The target was a NIPSNAP domain-containing protein, and the binder a nanobody. The site spanned several of the target's strands and the neighbouring helices, mixing aromatic and aliphatic side chains with polar groups.

Target sequence: MRTYEMRVYSLRTNEARDFYASTVYPRHLDNFGRFGVEAHGLWTQKDDLAHRIFVLVSYEEGADPHEVAQRYIQSPEAANDAKGFDVADILNVESTILVPSPNSPLK

Starting nanobody: EVQLVESGGGLVQPGRSLTLSCAASGSTISLNYMGWYRQAPGKQRELVAAIKGSDIKYADSVKGRFTISRDNAKNSIYLQMNSLRPEDTALYYCARFTDFTWGFFYWGQGTQVTVSS

Co-folded model of the target and the binder:
């Protein structure tokens, strides 16, 4: 079974959240396959005052998310994906590692 | 486990200088970001400065006044704060994180900086 992760990004403003979701994150999605990562959804919360983005990803069976992250940050893709984005707009990224239940539609 | 310990905060007069230090313990990878965030009472936490290798970022409000530096041998970062203003008053947090896409943020407990006459 794959390892799943819910990632919650907190952005400084609604404008920053929208730019990150519409411009920056699609670049990441284009590159995820090279790192064994599959994206299952990208959402914003309705009426969210905390300017958050919710992303569900999964990793190949046996992969370590920290090791995958290290391969990504050392890659040319990481530098290109971040172009035009002000890092001051990221306030936090929460990570929750999830294990599929036997009856989960996502395994 | 990553542990981050800030020091160097205090009360200073406007126009003066202060240096903050953050020592990291545990496993620290030099290719990760380390940085300073701050939070004033009733305000949102904000990035002050971050460093990864030769890549350095500053918030617009501190450019030209604050300088971030890293000492890999001591596994530490520093924030030199010059020309301090009352609006720089905040709790300053050291942070270490992989990158903005994956995150994996680790936070220190914070050190208070108060700029007041």
């Amino acid at each position: 079974m794959r390892t799943y992760e819910m990632r919650v990004y907190s952005l400084r403003t609604n404008e920053a959240r929208d730019f990150y979701a519409s411009t920056v994150y699609p670049r990441h999605l284009d590159n995820f396959g090279r790192f064994g990562v599959e994206a299952h959804g990208l959402w914003t919360q309705k009426d969210d005052l905390a300017h958050r983005i919710f992303v569900l990803v999964s990793y190949e069976e046996g992969a370590d998310p920290h090791e995958v992250a290290q391969r990504y940050i050392q890659s040319p893709e990481a530098a290109n994906d971040a172009k035009g984005f002000d890092v001051a707009d990221i306030l936090n990224v929460e990570s929750t590692i999830l294990v599929p239940s036997p009856n989960s539609p996502l395994k | 486990e990553v542990q981050l310990v800030e020091s160097g905060g205090g009360l200073v007069q406007p126009g003066r200088s202060l240096t903050l230090s953050c020592a990291a313990s545990g496993s620290t990878i030099s290719l990760n970001y380390m940085g300073w965030y701050r939070q004033a009472p009733g305000k949102q936490r904000e990035l002050v400065a971050a460093i990864k290798g030769s890549d350095i970022k500053y918030a617009d409000s501190v450019k030209g006044r604050f300088t971030i530096s890293r000492d890999n041998a001591k596994n530490s970062i520093y924030l030199q704060m010059n020309s301090l203003r009352p609006e720089d008053t905040a709790l300053y947090y050291c942070a270490r994180f992989t990158d903005f896409t994956w995150g994996f943020f680790y936070w220190g407990q914070g050190t208070q900086v108060t700029v007041s006459s």

All structures and binding outcomes here were computer predictions, with nothing measured. Numbering runs sequentially along each chain, not by an antibody scheme. Each mutant carried one nanobody edit and was compared with the baseline, the best design up to that point.

T101Q changed a CDR3 threonine that touched target His28 and hydrogen-bonded through its backbone to Arg7 and Tyr9. The mutant looked like a better binder in the prediction and became the baseline. Gln101 gave up those bonds but kept target His28, reached Tyr72 and bonded to the Ala78 backbone. Its longer polar side chain probably helped, as may new contacts from binder Tyr33, Tyr37 and Phe97 around target Val87 and Ile90.

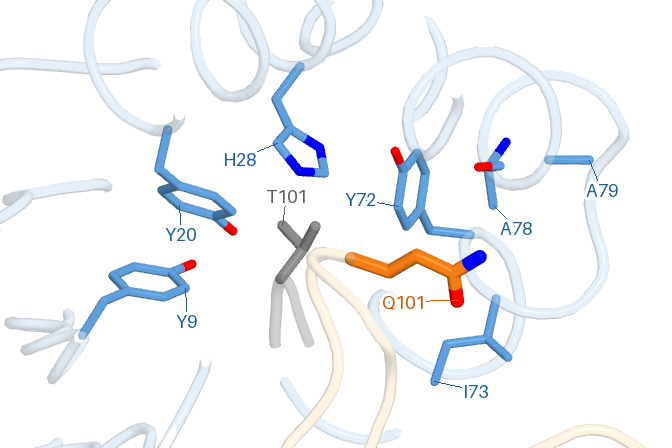
T101Q near target His28, Tyr72 and Ala78, with the old side chain gray, the new one orange and target residues blue. Only one of the repeated predictions is pictured each time, with dashes for its possible hydrogen bonds; the text follows the consensus of the predictions, so the two can differ.

F100D replaced a CDR3 ring lying against target Tyr20, Val24, Ala82, Phe85 and Ile90. In a word, the predicted effect was neutral, and the baseline stood. Asp100 kept a backbone bond to target Tyr20, met His28 and hydrogen-bonded to Tyr72, which perhaps offset the lost hydrophobic contact.

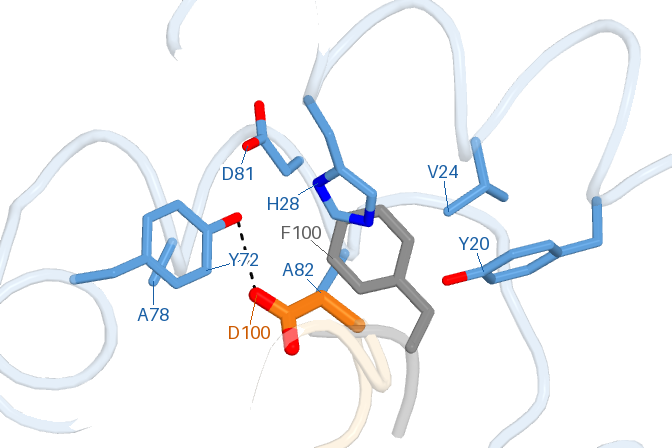
F100D with target Tyr20, Val24, His28 and Tyr72.

N32Y altered a CDR1 asparagine that only grazed target Ile73. Built into the baseline, it tightened predicted binding and was carried forward. Tyr32 rested against that isoleucine, plausibly covering it better than a small amide could, while binder Phe100 shifted toward target Tyr72 and Ala78.

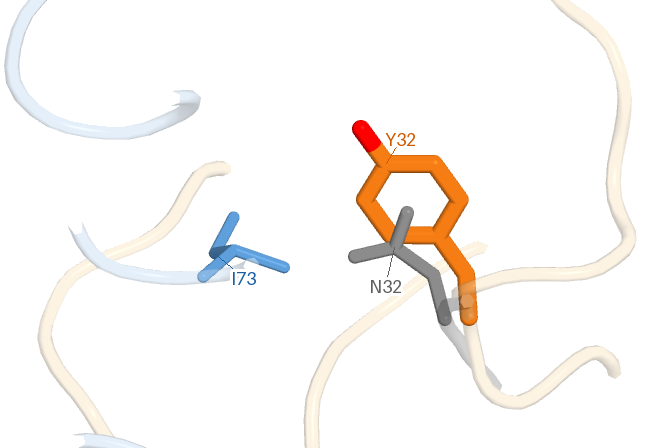
N32Y beside target Ile73.

L31F enlarged a CDR1 leucine in contact with target Gln74. The modelled mutant looked neither better nor worse than the baseline and was set aside. Phe31 touched the same glutamine, so the ring apparently found nothing more to engage.

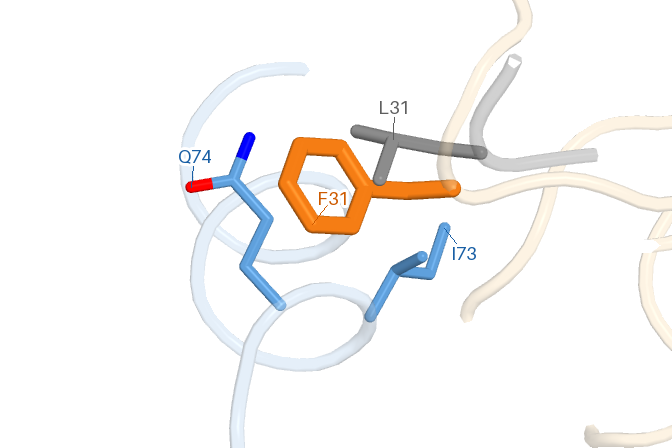
L31F with target Ile73 and Gln74.

G103Y added a ring to a CDR3 glycine whose backbone bonded to target Arg7. The computed verdict was worse. That bond survived, but binder Leu47, Phe100 and Trp102 lost contact with target Val87, Ala78 and Phe35, respectively. Making room for the ring may have disturbed the wider fit.

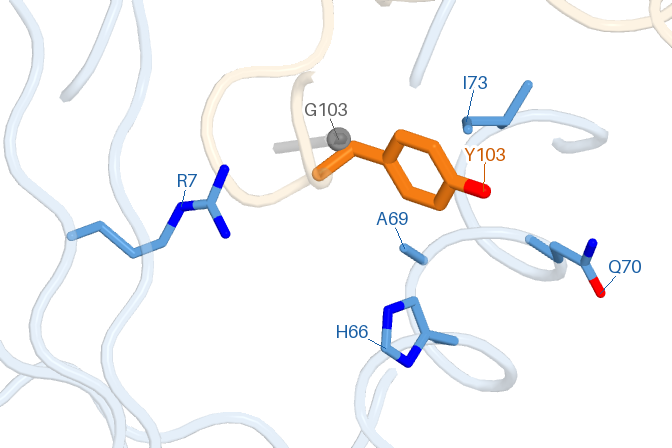
G103Y among target Arg7, Ala69, Gln70 and Ile73.

F100L exchanged the CDR3 phenylalanine, by then against target Tyr72, Ala78 and Ala82, for leucine. The edit preserved predicted binding, leaving the baseline unchanged. Leu100 held the same partners, suggesting that this position did not need an aromatic ring.

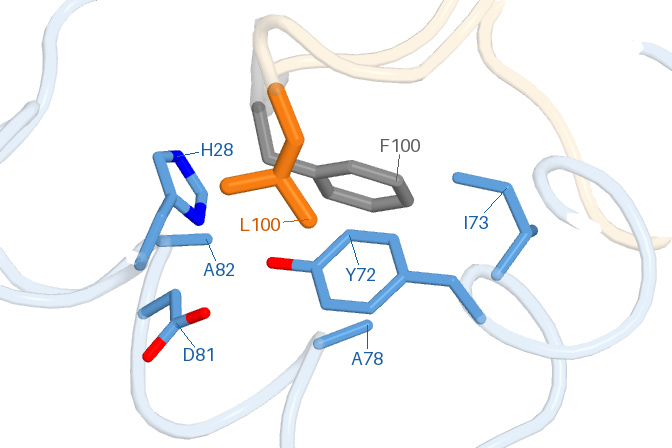
F100L with target Tyr72, Ala78 and Ala82.

F105Y added a hydroxyl to the CDR3 ring seated against target Ile90, Asn92 and Val93. The mutant looked like a far worse binder in the prediction. It could not be placed reliably on the target, so its contacts were unknown. One possibility was that the ring's seat had no room or bonding partner for a polar group.

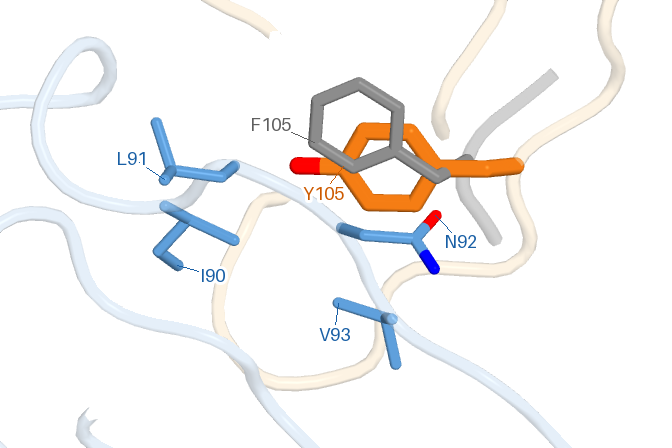
The F105Y site with target Ile90, Leu91, Asn92 and Val93.

K57M removed the charge from a CDR2 lysine that leaned on target Val87. In a word, the prediction was worse. Met57 merely brushed target Val87 and Ala88, so a hydrophobic chain of similar length seemed unable to reproduce the lysine's fit.

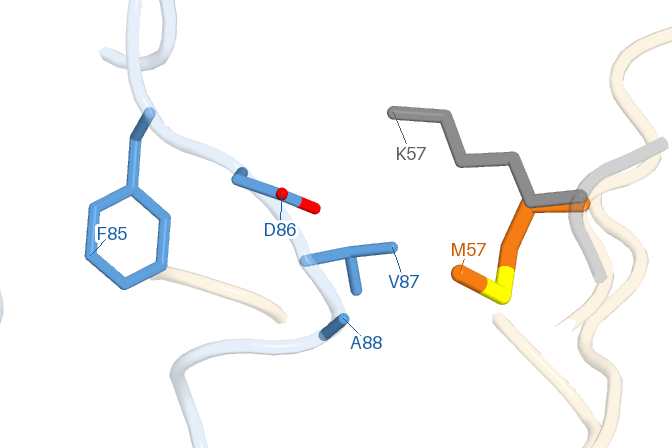
K57M near target Asp86, Val87 and Ala88.

T98I replaced a CDR3 threonine touching target Ile73. Introduced into the baseline, it loosened predicted binding. Ile98 still met that residue, but the nanobody shifted, and its Leu31, Tyr32 and Tyr33 parted from target Gln74, Ile73 and Val87. New CDR3 contacts apparently did not repay the loss in CDR1.

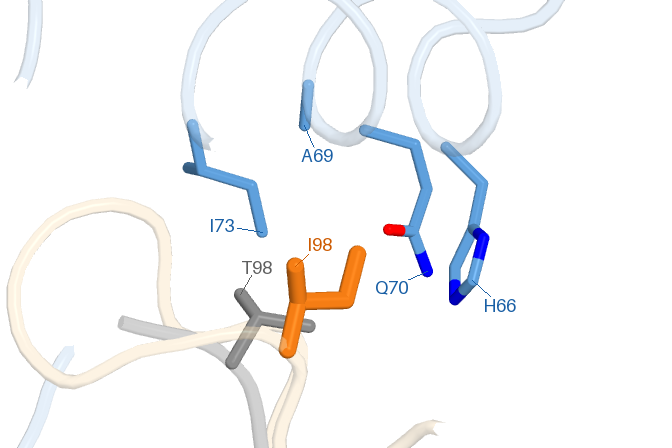
T98I with target Ala69, Gln70 and Ile73, the old binder overlaid on the new pose.

K57S shortened the CDR2 lysine beside target Val87. This mutant was predicted to bind less well than the baseline. Ser57 made no lasting contact with the target. Since methionine also fell short, lysine's charge may have mattered along with its reach, though no salt bridge to nearby target Asp86 was established.

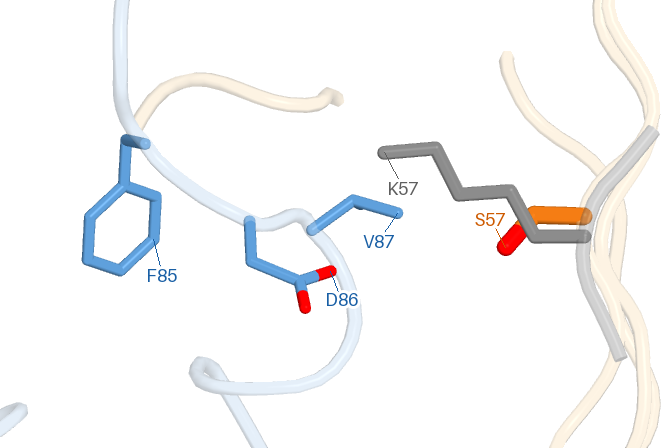
K57S near target Phe85, Asp86 and Val87.

F104H changed a CDR3 ring that lay against target His66, Ala69 and Ser95. The computed result was neutral, and the edit was not kept. His104 hydrogen-bonded to target Glu5 and stayed on His66 but left Ala69 and Ser95, apparently an even trade of packing for a polar bond.

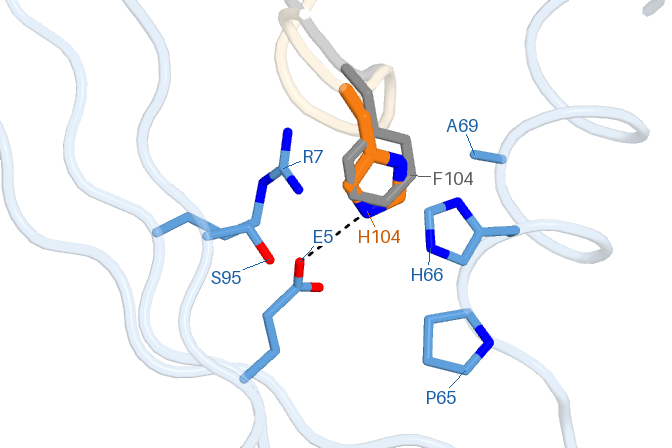
F104H with target Glu5, His66, Ala69 and Ser95.

T98D put a charge in place of the CDR3 threonine next to target Ile73. Predicted binding was preserved, and the baseline stayed. Asp98 kept the contact and nothing changed elsewhere, suggesting that a small polar residue fitted here more easily than the bulkier isoleucine.

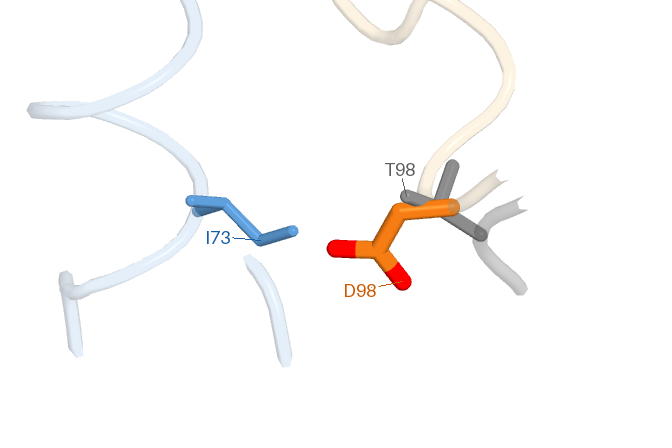
T98D beside target Ile73.

L31T trimmed the CDR1 leucine that touched target Gln74. In the model, the mutant looked like a worse binder. Thr31 had no consistent partner, and binder Leu47, Phe100 and Gln101 also lost contacts. Given that phenylalanine was tolerated, this position probably needed a larger nonpolar side chain to reach the target.

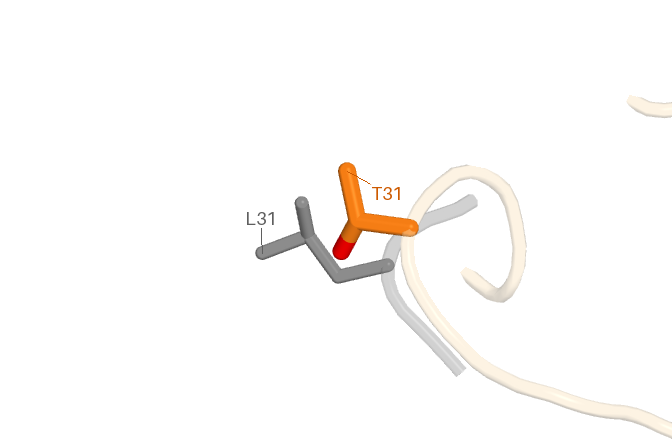
L31T with the old binder overlaid on the new pose and no target residue near enough to draw.

F105H placed a smaller, polar ring at the CDR3 position facing target Ile90, Asn92 and Val93. The predicted verdict was far worse. No trustworthy arrangement of the complex emerged, so contacts could not explain the drop. Together with tyrosine, it pointed to a need for a wholly nonpolar ring.

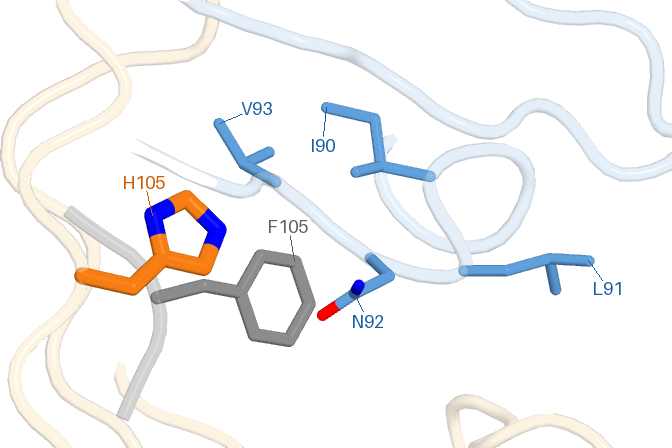
The F105H site with target Ile90, Leu91, Asn92 and Val93.

Y32R swapped the CDR1 tyrosine on target Ile73 for arginine. Built into the baseline, it greatly loosened predicted binding. The model gave no dependable placement to inspect, but a flexible, charged side chain was plausibly a poor partner for that hydrophobic spot.

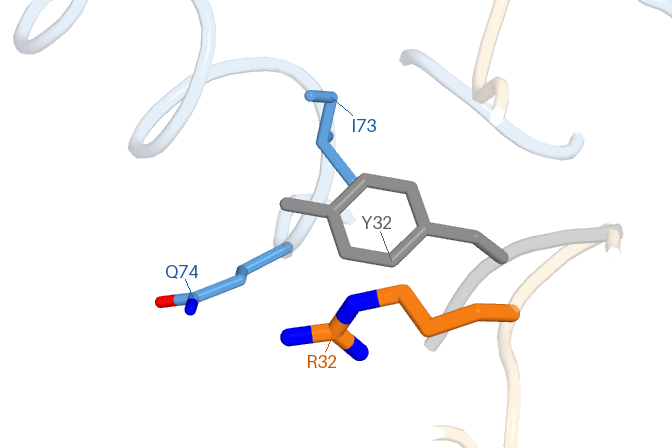
The Y32R site with target Ile73 and Gln74.

G103L gave a branched side chain to the CDR3 glycine bonded to target Arg7. The mutant was predicted to be a worse binder than the baseline. Leu103 reached target Ala69 and Ile73, but the backbone bond vanished and binder Phe104 lost target Ala69. As tyrosine had kept the bond and still done worse, bulk seemed the shared problem.

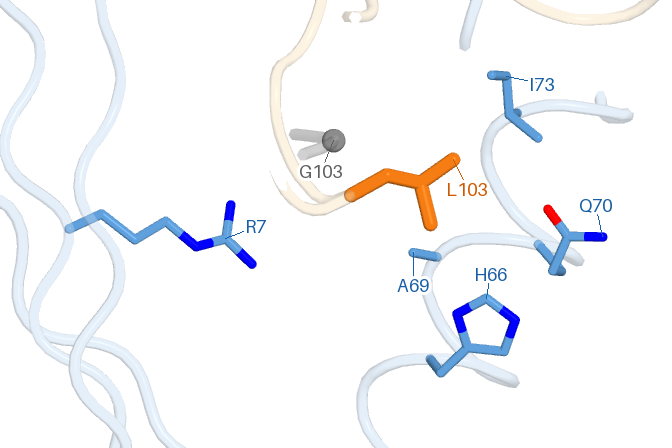
G103L among target Arg7, Ala69 and Ile73.

F104S removed the CDR3 ring from target His66, Ala69 and Ser95. In a word, the prediction was neutral, and the baseline held. Ser104 only skimmed target Val93, Glu94 and Ser95. A new bond between the backbones of binder Phe105 and target Val93 may have compensated, along with binder Trp102 reaching target Ala69.

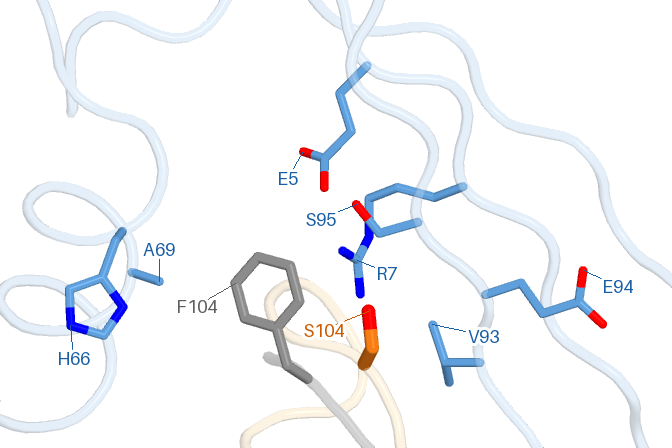
F104S with target His66, Ala69, Val93 and Ser95.

G103A added just a methyl group to the CDR3 glycine that bonded to target Arg7. The edit left predicted binding about the same and was not adopted. Ala103 retained the backbone bond, consistent with room for a very small side chain but no benefit from one.

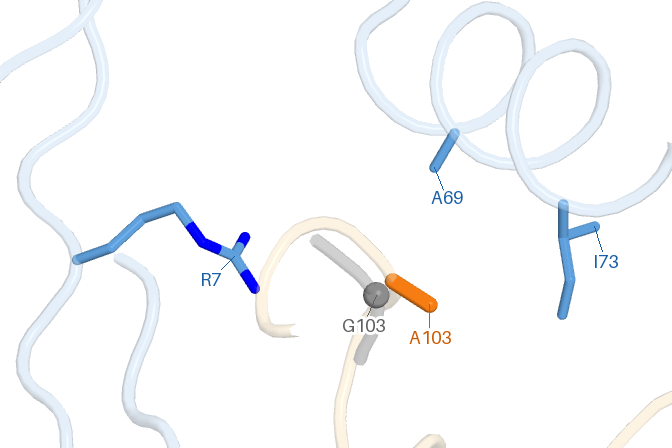
G103A with target Arg7, Ala69 and Ile73.

F104Y added a hydroxyl to the CDR3 ring against target His66, Ala69 and Ser95. The mutant looked like a better binder in the prediction and became the baseline. Tyr104 kept those partners while touching and hydrogen-bonding to target Glu5. It probably gained by combining phenylalanine's packing with the polar bond that histidine had offered.

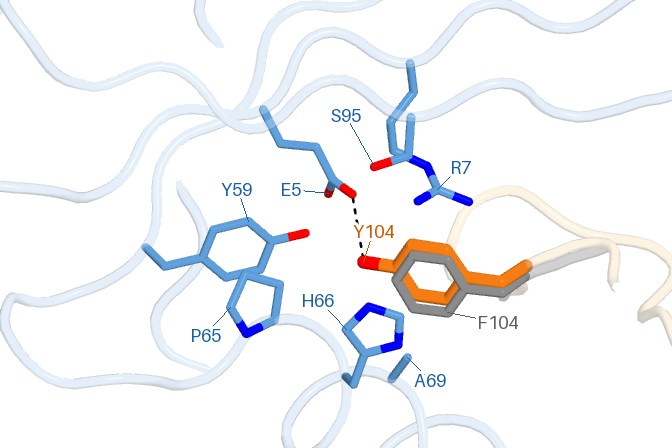
F104Y with target Glu5, His66, Ala69 and Ser95.

The best design overall was T101Q/N32Y/F104Y. It was predicted to bind far better than the starting nanobody, with moderate confidence in the modelled interface.

Final nanobody: EVQLVESGGGLVQPGRSLTLSCAASGSTISLYYMGWYRQAPGKQRELVAAIKGSDIKYADSVKGRFTISRDNAKNSIYLQMNSLRPEDTALYYCARFTDFQWGYFYWGQGTQVTVSS

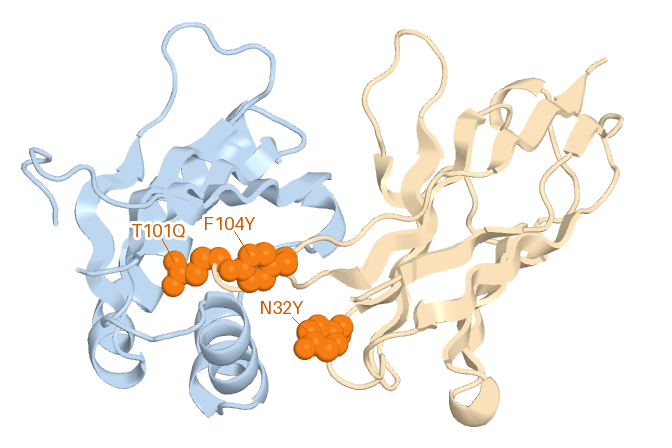
The whole final complex, with the target pale blue, the binder pale orange and the T101Q/N32Y/F104Y side chains as orange spheres.

For this target, the predictions favored an interface carried mainly by CDR3. In the final model, binder Gln101 lay among target Tyr9, Tyr25, His28 and Phe32, and the backbones of binder Gln101 and Gly103 bonded to target Arg7. Binder Trp102, never varied, covered target Phe32, Val37, Ala69 and Tyr72. The preferred binder side chains were a long polar one at 101, glycine or alanine at 103, a ring able to both pack and bond to target Glu5 at 104, and phenylalanine at 105. Position 98 suited small polar residues, while 100 accepted phenylalanine, leucine or aspartate.

Outside CDR3, the predictions favored leucine or phenylalanine at binder position 31 to reach target Gln74, lysine at 57 beside target Val87, and tyrosine at 32, although its contact with target Ile73 was not evident in the final model. They counted against bulk at 103, isoleucine at 98, threonine at 31 and methionine or serine at 57, and most heavily against arginine at 32 or a polar ring at 105.